Substitutions in a minibinder against bacterial Endonuclease III

The target is bacterial Endonuclease III: MSLPKPKPGDLQARLREAYPDARCALDHGDPFQLVVATILSAQCTDARVNLTTPALFARFPDAASLAAASLEELEGLIKSTGFYHNKARNLIGLGQALMARHGGQVPADLATLTALPGVGQKTANVVLSNAFGVPALPVDTHIFRVARRLGLSKATTPEKVEADLCRHFPREDWIELHHQLIFHGRRVCDARRPDCGGCTLLDLCPTGLGKVKDPHSGVKLVIAPEGLRPSGVREKQRTQRASPSASSSSLGGRERPPSPAPTESTTHPDASSAWSPR

The starting minibinder, our first reference, is: DEFEEDDDFPLDDSIELNKEQVEQLADFFEYLFKQMVKKLKREGKDTTKAKESLAEFRELMKELREKFKSGEITGNEVIRQLKKAEEEMLAEFV

Computed backbone of the complex, before any changes:
């Protein structure tokens, strides 16, 4: 590792200043709801999960009710999250396992959690950290990109990136760092068009400084002069600091407008009721 | 069906998706855009902006498919960008 490594304390301090509002994006009232929401979040936006879970938890408020669910009814409630046949089977199995072995309660133990249907290491760590306060640093697509761009890891799998991050930062900071890195990836360090000119981590970032190729795009990035933004990329970045266009939870940056193309699309099998948390 | 055979089906966004999983999920995201247009029409609201968003999404899918086939981006990066587009749609219309 000959690339510069930012001091963990310096990086963390900047993330804390930039993202004081960083927290779990999945709505939940208890550990059961968080496990369910996290399973639903696979290949799905947190915003979509949050639209889905109110009706779901009104119908299936606990492990016992979920264990007894009809597959067809459960699928209908979660269709909008995608992969809903597999998700529904895993949720029923989860309820059954919780009732059979854990008194209907979500266990606060990594090995025990990962033995549950639909619960991999990422899901278990999300639950441990956000429902039980156990230090964990699960790596999603934002953290994977940001950590590699910052030079904190050269690994190509999320598990190895997680291991590298855990080595760099004190255990007590992992929950906070997890949320801060996600917010950074959403608001500043975008996959296609990172706002390196407005990035408060730029002086610590080998990718943003053009010292290495961006591991995401495979090319070196070009940094706009401070206070200026190239037209067509960020026409008003000079007034933004850490959150270039993600003004709050809803608006995400625009990728690009597609050309109009009225493609007749035959129905997807079962997603038609997906707007359901009405 | 490609998601029914594995209890360990990747419920972790960082796990690399195969080509078939990427295409099925991309088609599902497009379906969600179509459902937003239908929802607004049922509510008696103007659908012009939602139809523009759907058209923009279809162009994004074309671009991402080309980059995925060429190896420029991974399947997980395709899905990440489609998820971002869907999040933007929800913020605008919900």
């Amino acid at each position: 590792m000959s690339l510069p490594k930012p001091k963990p304390g310096d990086l963390q301090a900047r993330l804390r200043e930039a993202y004081p509002d960083a927290r779990c994006a999945l709505d939940h009232g208890d550990p059961f709801q968080l496990v369910v929401a996290t399973i639903l979040s696979a290949q799905c936006t947190d915003a979509r999960v949050n639209l889905t879970t109110p009706a779901l938890f009104a119908r299936f408020p606990d492990a016992a009710s979920l264990a007894a669910a009809s597959l067809e009814e459960l699928e209908g409630l979660i269709k909008s999250t995608g992969f809903y046949h597999n998700k529904a089977r895993n949720l029923i199995g989860l309820g059954q396992a919780l009732m059979a072995r854990h008194g209907g309660q979500v266990p606060a133990d990594l090995a025990t959690l990962t033995a549950l249907p639909g619960v991999g290491q990422k899901t278990a760590n999300v639950v441990l950290s956000n429902a039980f306060g156990v230090p964990a640093l699960p790596v999603d697509t934002h953290i994977f990109r940001v950590a590699r761009r910052l030079g904190l890891s050269k690994a190509t799998t999320p598990e190895k990136v997680e291991a590298d991050l855990c080595r760099h930062f004190p255990r007590e900071d992992w929950i906070e760092l997890h949320h801060q890195l996600i917010f950074h990836g959403r608001r500043v360090c975008d996959a296609r068009r990172p706002d390196c000119g407005g990035c408060t981590l730029l002086d610590l970032c080998p990718t943003g400084l053009g010292k290495v190729k961006d591991p995401h795009s495979g090319v070196k990035l070009v940094i706009a002069p401070e206070g200026l933004r190239p037209s067509g990329v960020r026409e008003k970045q000079r007034t933004q600091r850490a959150s270039p266009s993600a003004s709050s939870s809803s608006l995400g940056g625009r990728e690009r407008p597609p050309s109009p193309a009225p493609t007749e699309s035959t129905t997807h099998p079962d997603a038609s009721s997906a707007w359901s948390p009405r | 069906d490609e998601f029914e055979e594995d209890d360990d089906f990747p419920l972790d966004d960082s796990i690399e998706l195969n080509k078939e999983q990427v295409e099925q999920l991309a088609d599902f995201f497009e379906y969600l855009f179509k459902q937003m247009v239908k929802k607004l029409k049922r509510e008696g609201k103007d659908t012009t902006k939602a139809k523009e968003s759907l058209a923009e999404f279809r162009e994004l899918m074309k671009e991402l498919r080309e980059k995925f086939k060429s190896g420029e981006i991974t399947g997980n990066e395709v899905i990440r960008q489609l998820k971002k587009a869907e999040e933007e749609m929800l913020a605008e219309f919900v």

All structures and changes in binding described here come from computational modelling rather than measurement.

What happens with Ile79→Arg in the binder's third helix, where isoleucine only grazes the target's Gln43? The substitution is expected to enhance affinity, and this candidate becomes the reference. Arginine hardly touches Gln43 either, so its own contacts do not explain the result. The benefit may be indirect, since the binder shifts and the backbone of its Pro10 gains a hydrogen bond to Gln43.

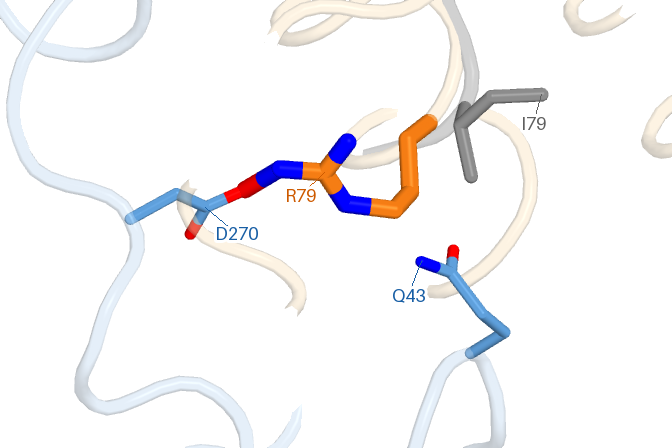
Ile79→Arg near target Gln43 and Asp270, with the old binder overlaid on the new pose, the old side chain gray, the new one orange and target residues blue. These views use one predicted model apiece and draw its polar contacts as dashes; a bond that most other predictions lack is treated as absent in the text.

Next door, binder Arg80 has no lasting contact with the target, so what does reversing its charge with Arg80→Asp do? Computed binding goes up, and Asp80 is carried forward. The aspartate rests against target Thr141 and hydrogen bonds to it. Elsewhere, binder Asp13 trades its hydrogen bonds to target Gln43 for a salt bridge with target Lys122, and binder Leu11 replaces Phe3 against target Phe83. A short hydrogen bond acceptor probably suits Thr141, though the rearranged loop may also contribute.

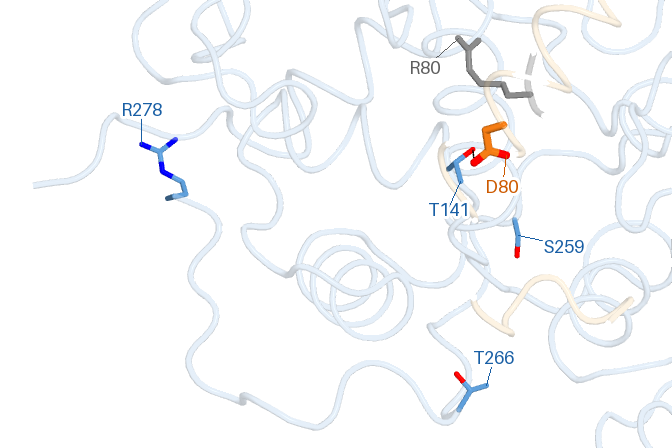
Arg80→Asp, shown with target Thr141, Ser259, Thr266 and Arg278.

In the binder's first helix, Leu25 lies against target Phe83. How does Leu25→Arg fare? The candidate is about level by the score, so the reference stands. The binder adopts a different pose, in which arginine still meets Phe83 and also hydrogen bonds to the backbone of target Gln43. An added hydrogen bond need not bring a predicted gain.

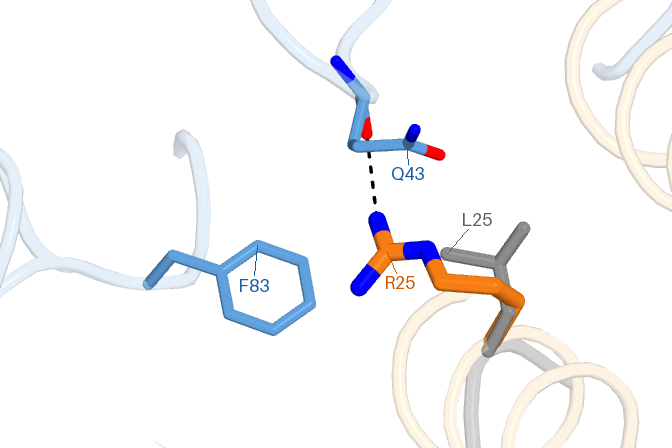
Leu25→Arg, overlaid in the new pose beside target Gln43 and Phe83.

What if that leucine against Phe83 is shortened instead, with Leu25→Val? Predicted affinity hardly moves, and leucine stays. Valine keeps the Phe83 contact, while the binder's opening loop gains backbone hydrogen bonds to target Asn86 and Arg89 and loses other contacts, including the Lys122 salt bridge. All three side chains reach Phe83, which may be all this position needs.

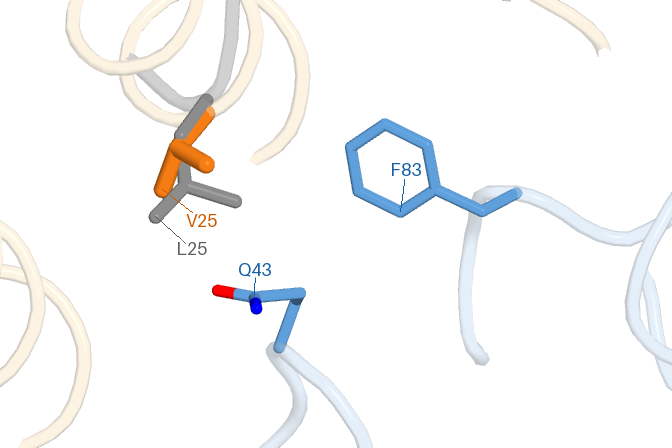
Leu25→Val, overlaid in the new pose beside target Gln43 and Phe83.

Farther along the first helix, Leu32 brushes the target's Arg48 and Ser80. What should we expect from Leu32→Asp? It is predicted to destabilize the complex and is set aside. The loss comes even though aspartate forms a salt bridge with Arg48. Plausibly, that pairing does not repay the cost of stripping water from the carboxylate, and aspartate also supports a helix less well than leucine does.

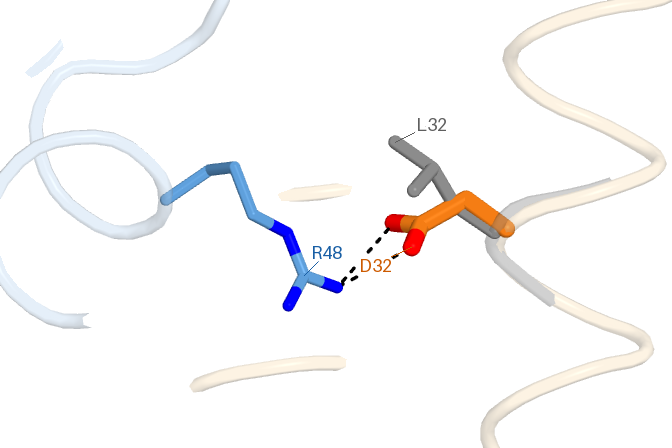
Leu32→Asp, overlaid in the new pose beside target Arg48.

In the current reference, binder Arg79 leans on target Gln43. Does Arg79→Lys make a difference? Computed binding is essentially unchanged, and arginine is retained. Lysine hydrogen bonds to Gln43, as does binder Asp13 in this candidate. Either long, positively charged side chain seems to serve here.

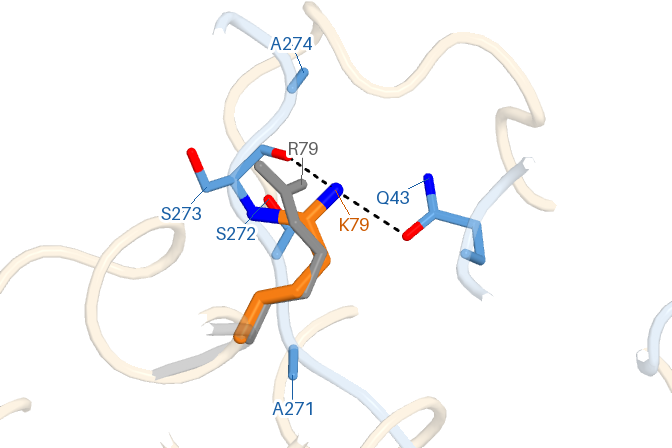
Arg79→Lys, overlaid in the new pose with target Gln43 and Ala271 through Ala274.

Phe29, in the binder's first helix, lightly touches target Gln43 and Thr45. What comes of adding a hydroxyl through Phe29→Tyr? There is no clear predicted gain or loss, so the reference holds. Tyrosine hydrogen bonds to the backbone of Gln43, perhaps merely replacing a bond that water would otherwise supply.

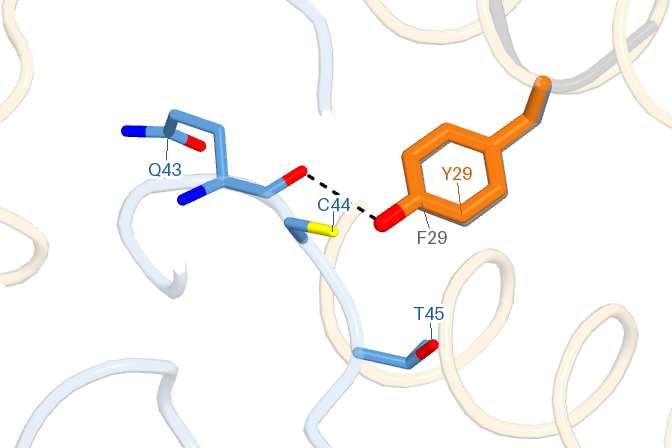
Phe29→Tyr, overlaid in the new pose with target Gln43, Cys44 and Thr45.

In the binder's opening loop, Phe9 sits against target Gln43 and Phe83. What follows when Phe9→Gly removes the ring? Expected affinity stays about the same, and the substitution is not kept. Glycine only skims target Phe83 and Asn86. Binder Leu11 leaves Phe83, and binder Asp13 switches from target Lys122 to Gln43, suggesting a loop with several comparable ways to settle.

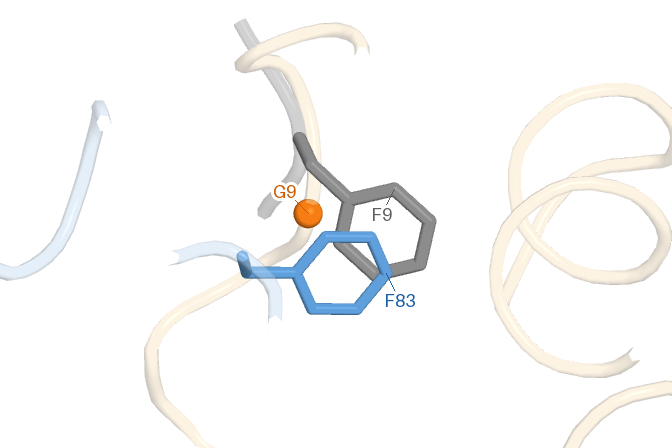
Phe9→Gly, overlaid in the new pose beside target Phe83.

How about Leu17→His, at a binder loop position with no regular partner on the target? The candidate roughly ties with the reference by the score, and Leu17 remains. Both the histidine and binder Asp13 gain hydrogen bonds to target Gln43. Further bonds to this glutamine appear to add little.

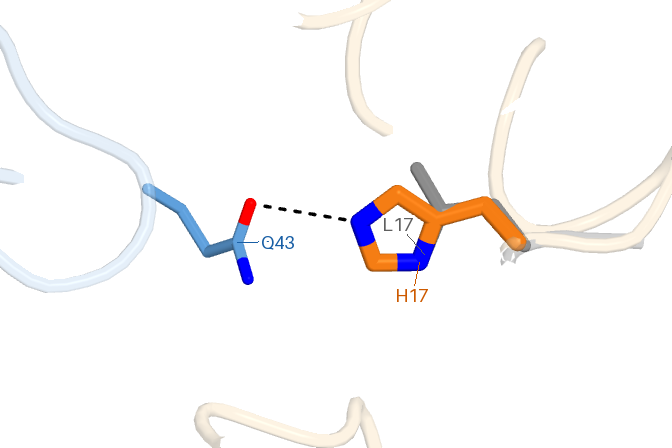
Leu17→His, overlaid in the new pose beside target Gln43.

Lys67, in the binder's second helix, also makes no persistent contact. What does Lys67→Glu bring? It is predicted to stabilize the complex, and the candidate becomes the reference. Glutamate forms a salt bridge with target Arg192, binder Leu64 settles against the same arginine, and binder Leu32 closes on target Arg48. The likely reason is charge complementarity, since an acid attracts Arg192 where lysine would tend to repel it.

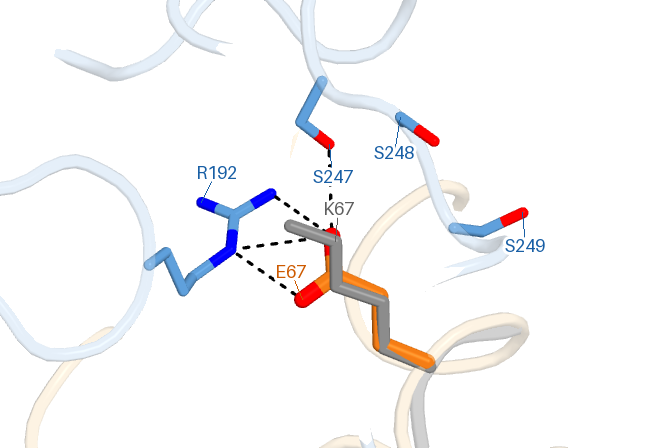
Lys67→Glu, overlaid in the new pose with target Arg192 and Ser247 through Ser249.

Does Ile15→His matter, in a part of the binder's loop where isoleucine does not consistently reach the target? Computed binding holds about steady, and so does the reference. Histidine finds no lasting partner either, which probably explains the indifference.

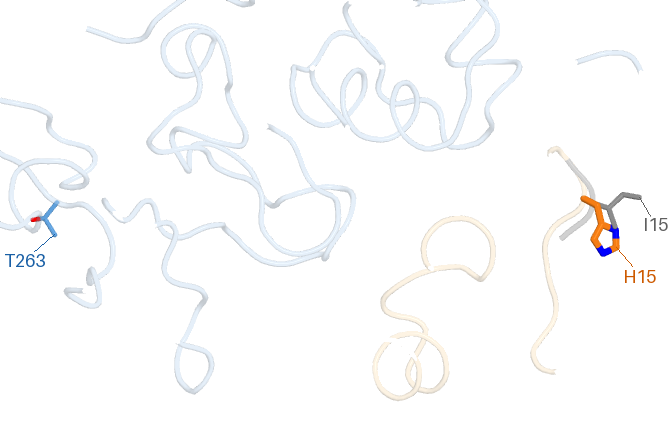
Ile15→His, shown with target Thr263.

Leu90, in the binder's third helix, nestles against Ala47, Arg48 and Leu51 on a target helix. Where does Leu90→Gln take us? The result is a large predicted loss, and leucine is kept. Glutamine makes only faint contact with Arg48, while binder Val94 loses target Leu51 and binder Phe28 moves from target Thr81 to Phe83. A polar amide seems a poor match for this largely nonpolar patch, and its effect apparently spreads to neighboring packing.

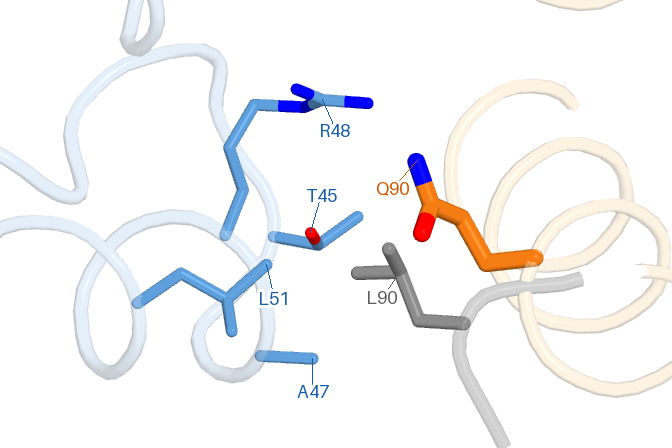
Leu90→Gln, shown with target Thr45, Ala47, Arg48 and Leu51.

On the same binder helix, Lys83 lies along target Gln43, Cys44 and Thr45. What is the effect of Lys83→Gly? Modelled affinity is much the same, and the reference is unchanged. Glycine retains just a glancing touch on Thr45, and binder Asp80 loses its hydrogen bond to target Thr141. The contacts do not explain why these losses are tolerated.

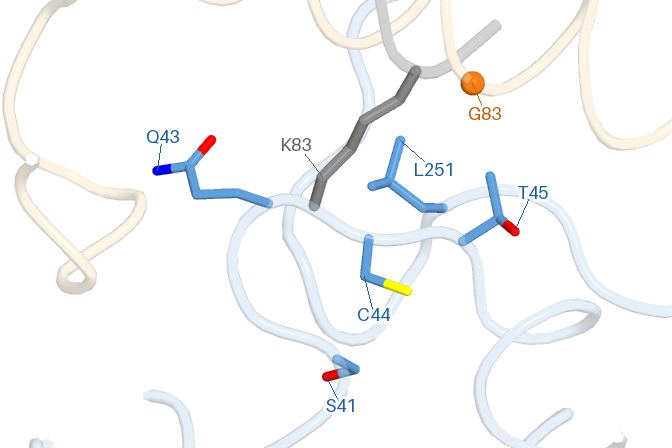
Lys83→Gly, shown with target Ser41, Gln43, Cys44 and Thr45.

Binder Glu86, a turn away, touches and hydrogen bonds to target Thr45 and forms a salt bridge with target Arg48. How does the shorter acid of Glu86→Asp compare? It is neither superior nor inferior by the score, so glutamate stays. Aspartate preserves both the hydrogen bond and the salt bridge, suggesting that the carboxylate matters more than the chain carrying it.

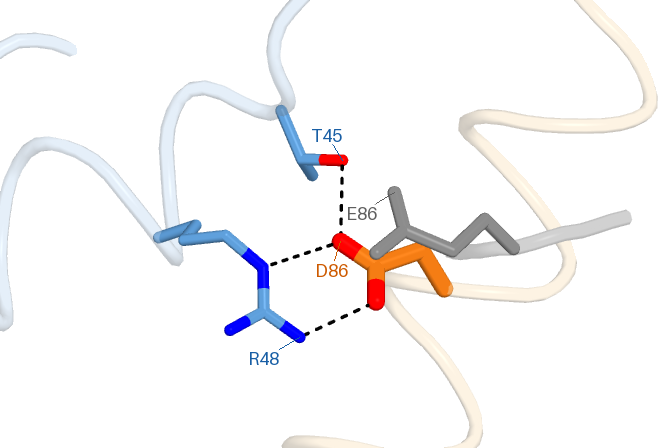
Glu86→Asp, shown with target Thr45 and Arg48.

The best design overall combines Ile79→Arg, Arg80→Asp and Lys67→Glu, and it is far superior to the start by the score, with a confidently predicted interface. Its sequence is: DEFEEDDDFPLDDSIELNKEQVEQLADFFEYLFKQMVKKLKREGKDTTKAKESLAEFRELMKELREEFKSGEITGNEVRDQLKKAEEEMLAEFV

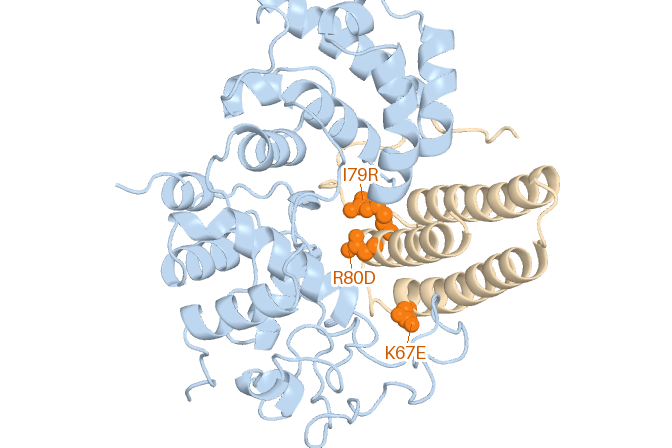
The whole final complex, with the target pale blue, the binder pale orange and the side chains that differ from the start as orange spheres.

What, then, does this target want from a binder? The predictions favor leucine at binder position 90, against target Ala47, Arg48 and Leu51, and at position 32, beside Arg48. They favor acids at binder position 67, facing target Arg192, and position 80, facing target Thr141, along with arginine or lysine at position 79 near target Gln43. Either acid serves at binder position 86, and leucine, valine or arginine at position 25 can cover target Phe83.

Binder Phe9 and Lys83 lie in the interface, yet each can lose its side chain at little computed cost. The predictions give no reason to chase extra hydrogen bonds to Gln43. They argue against trading the leucines near Arg48 for polar residues, whether aspartate at position 32, even with its salt bridge, or above all glutamine at position 90.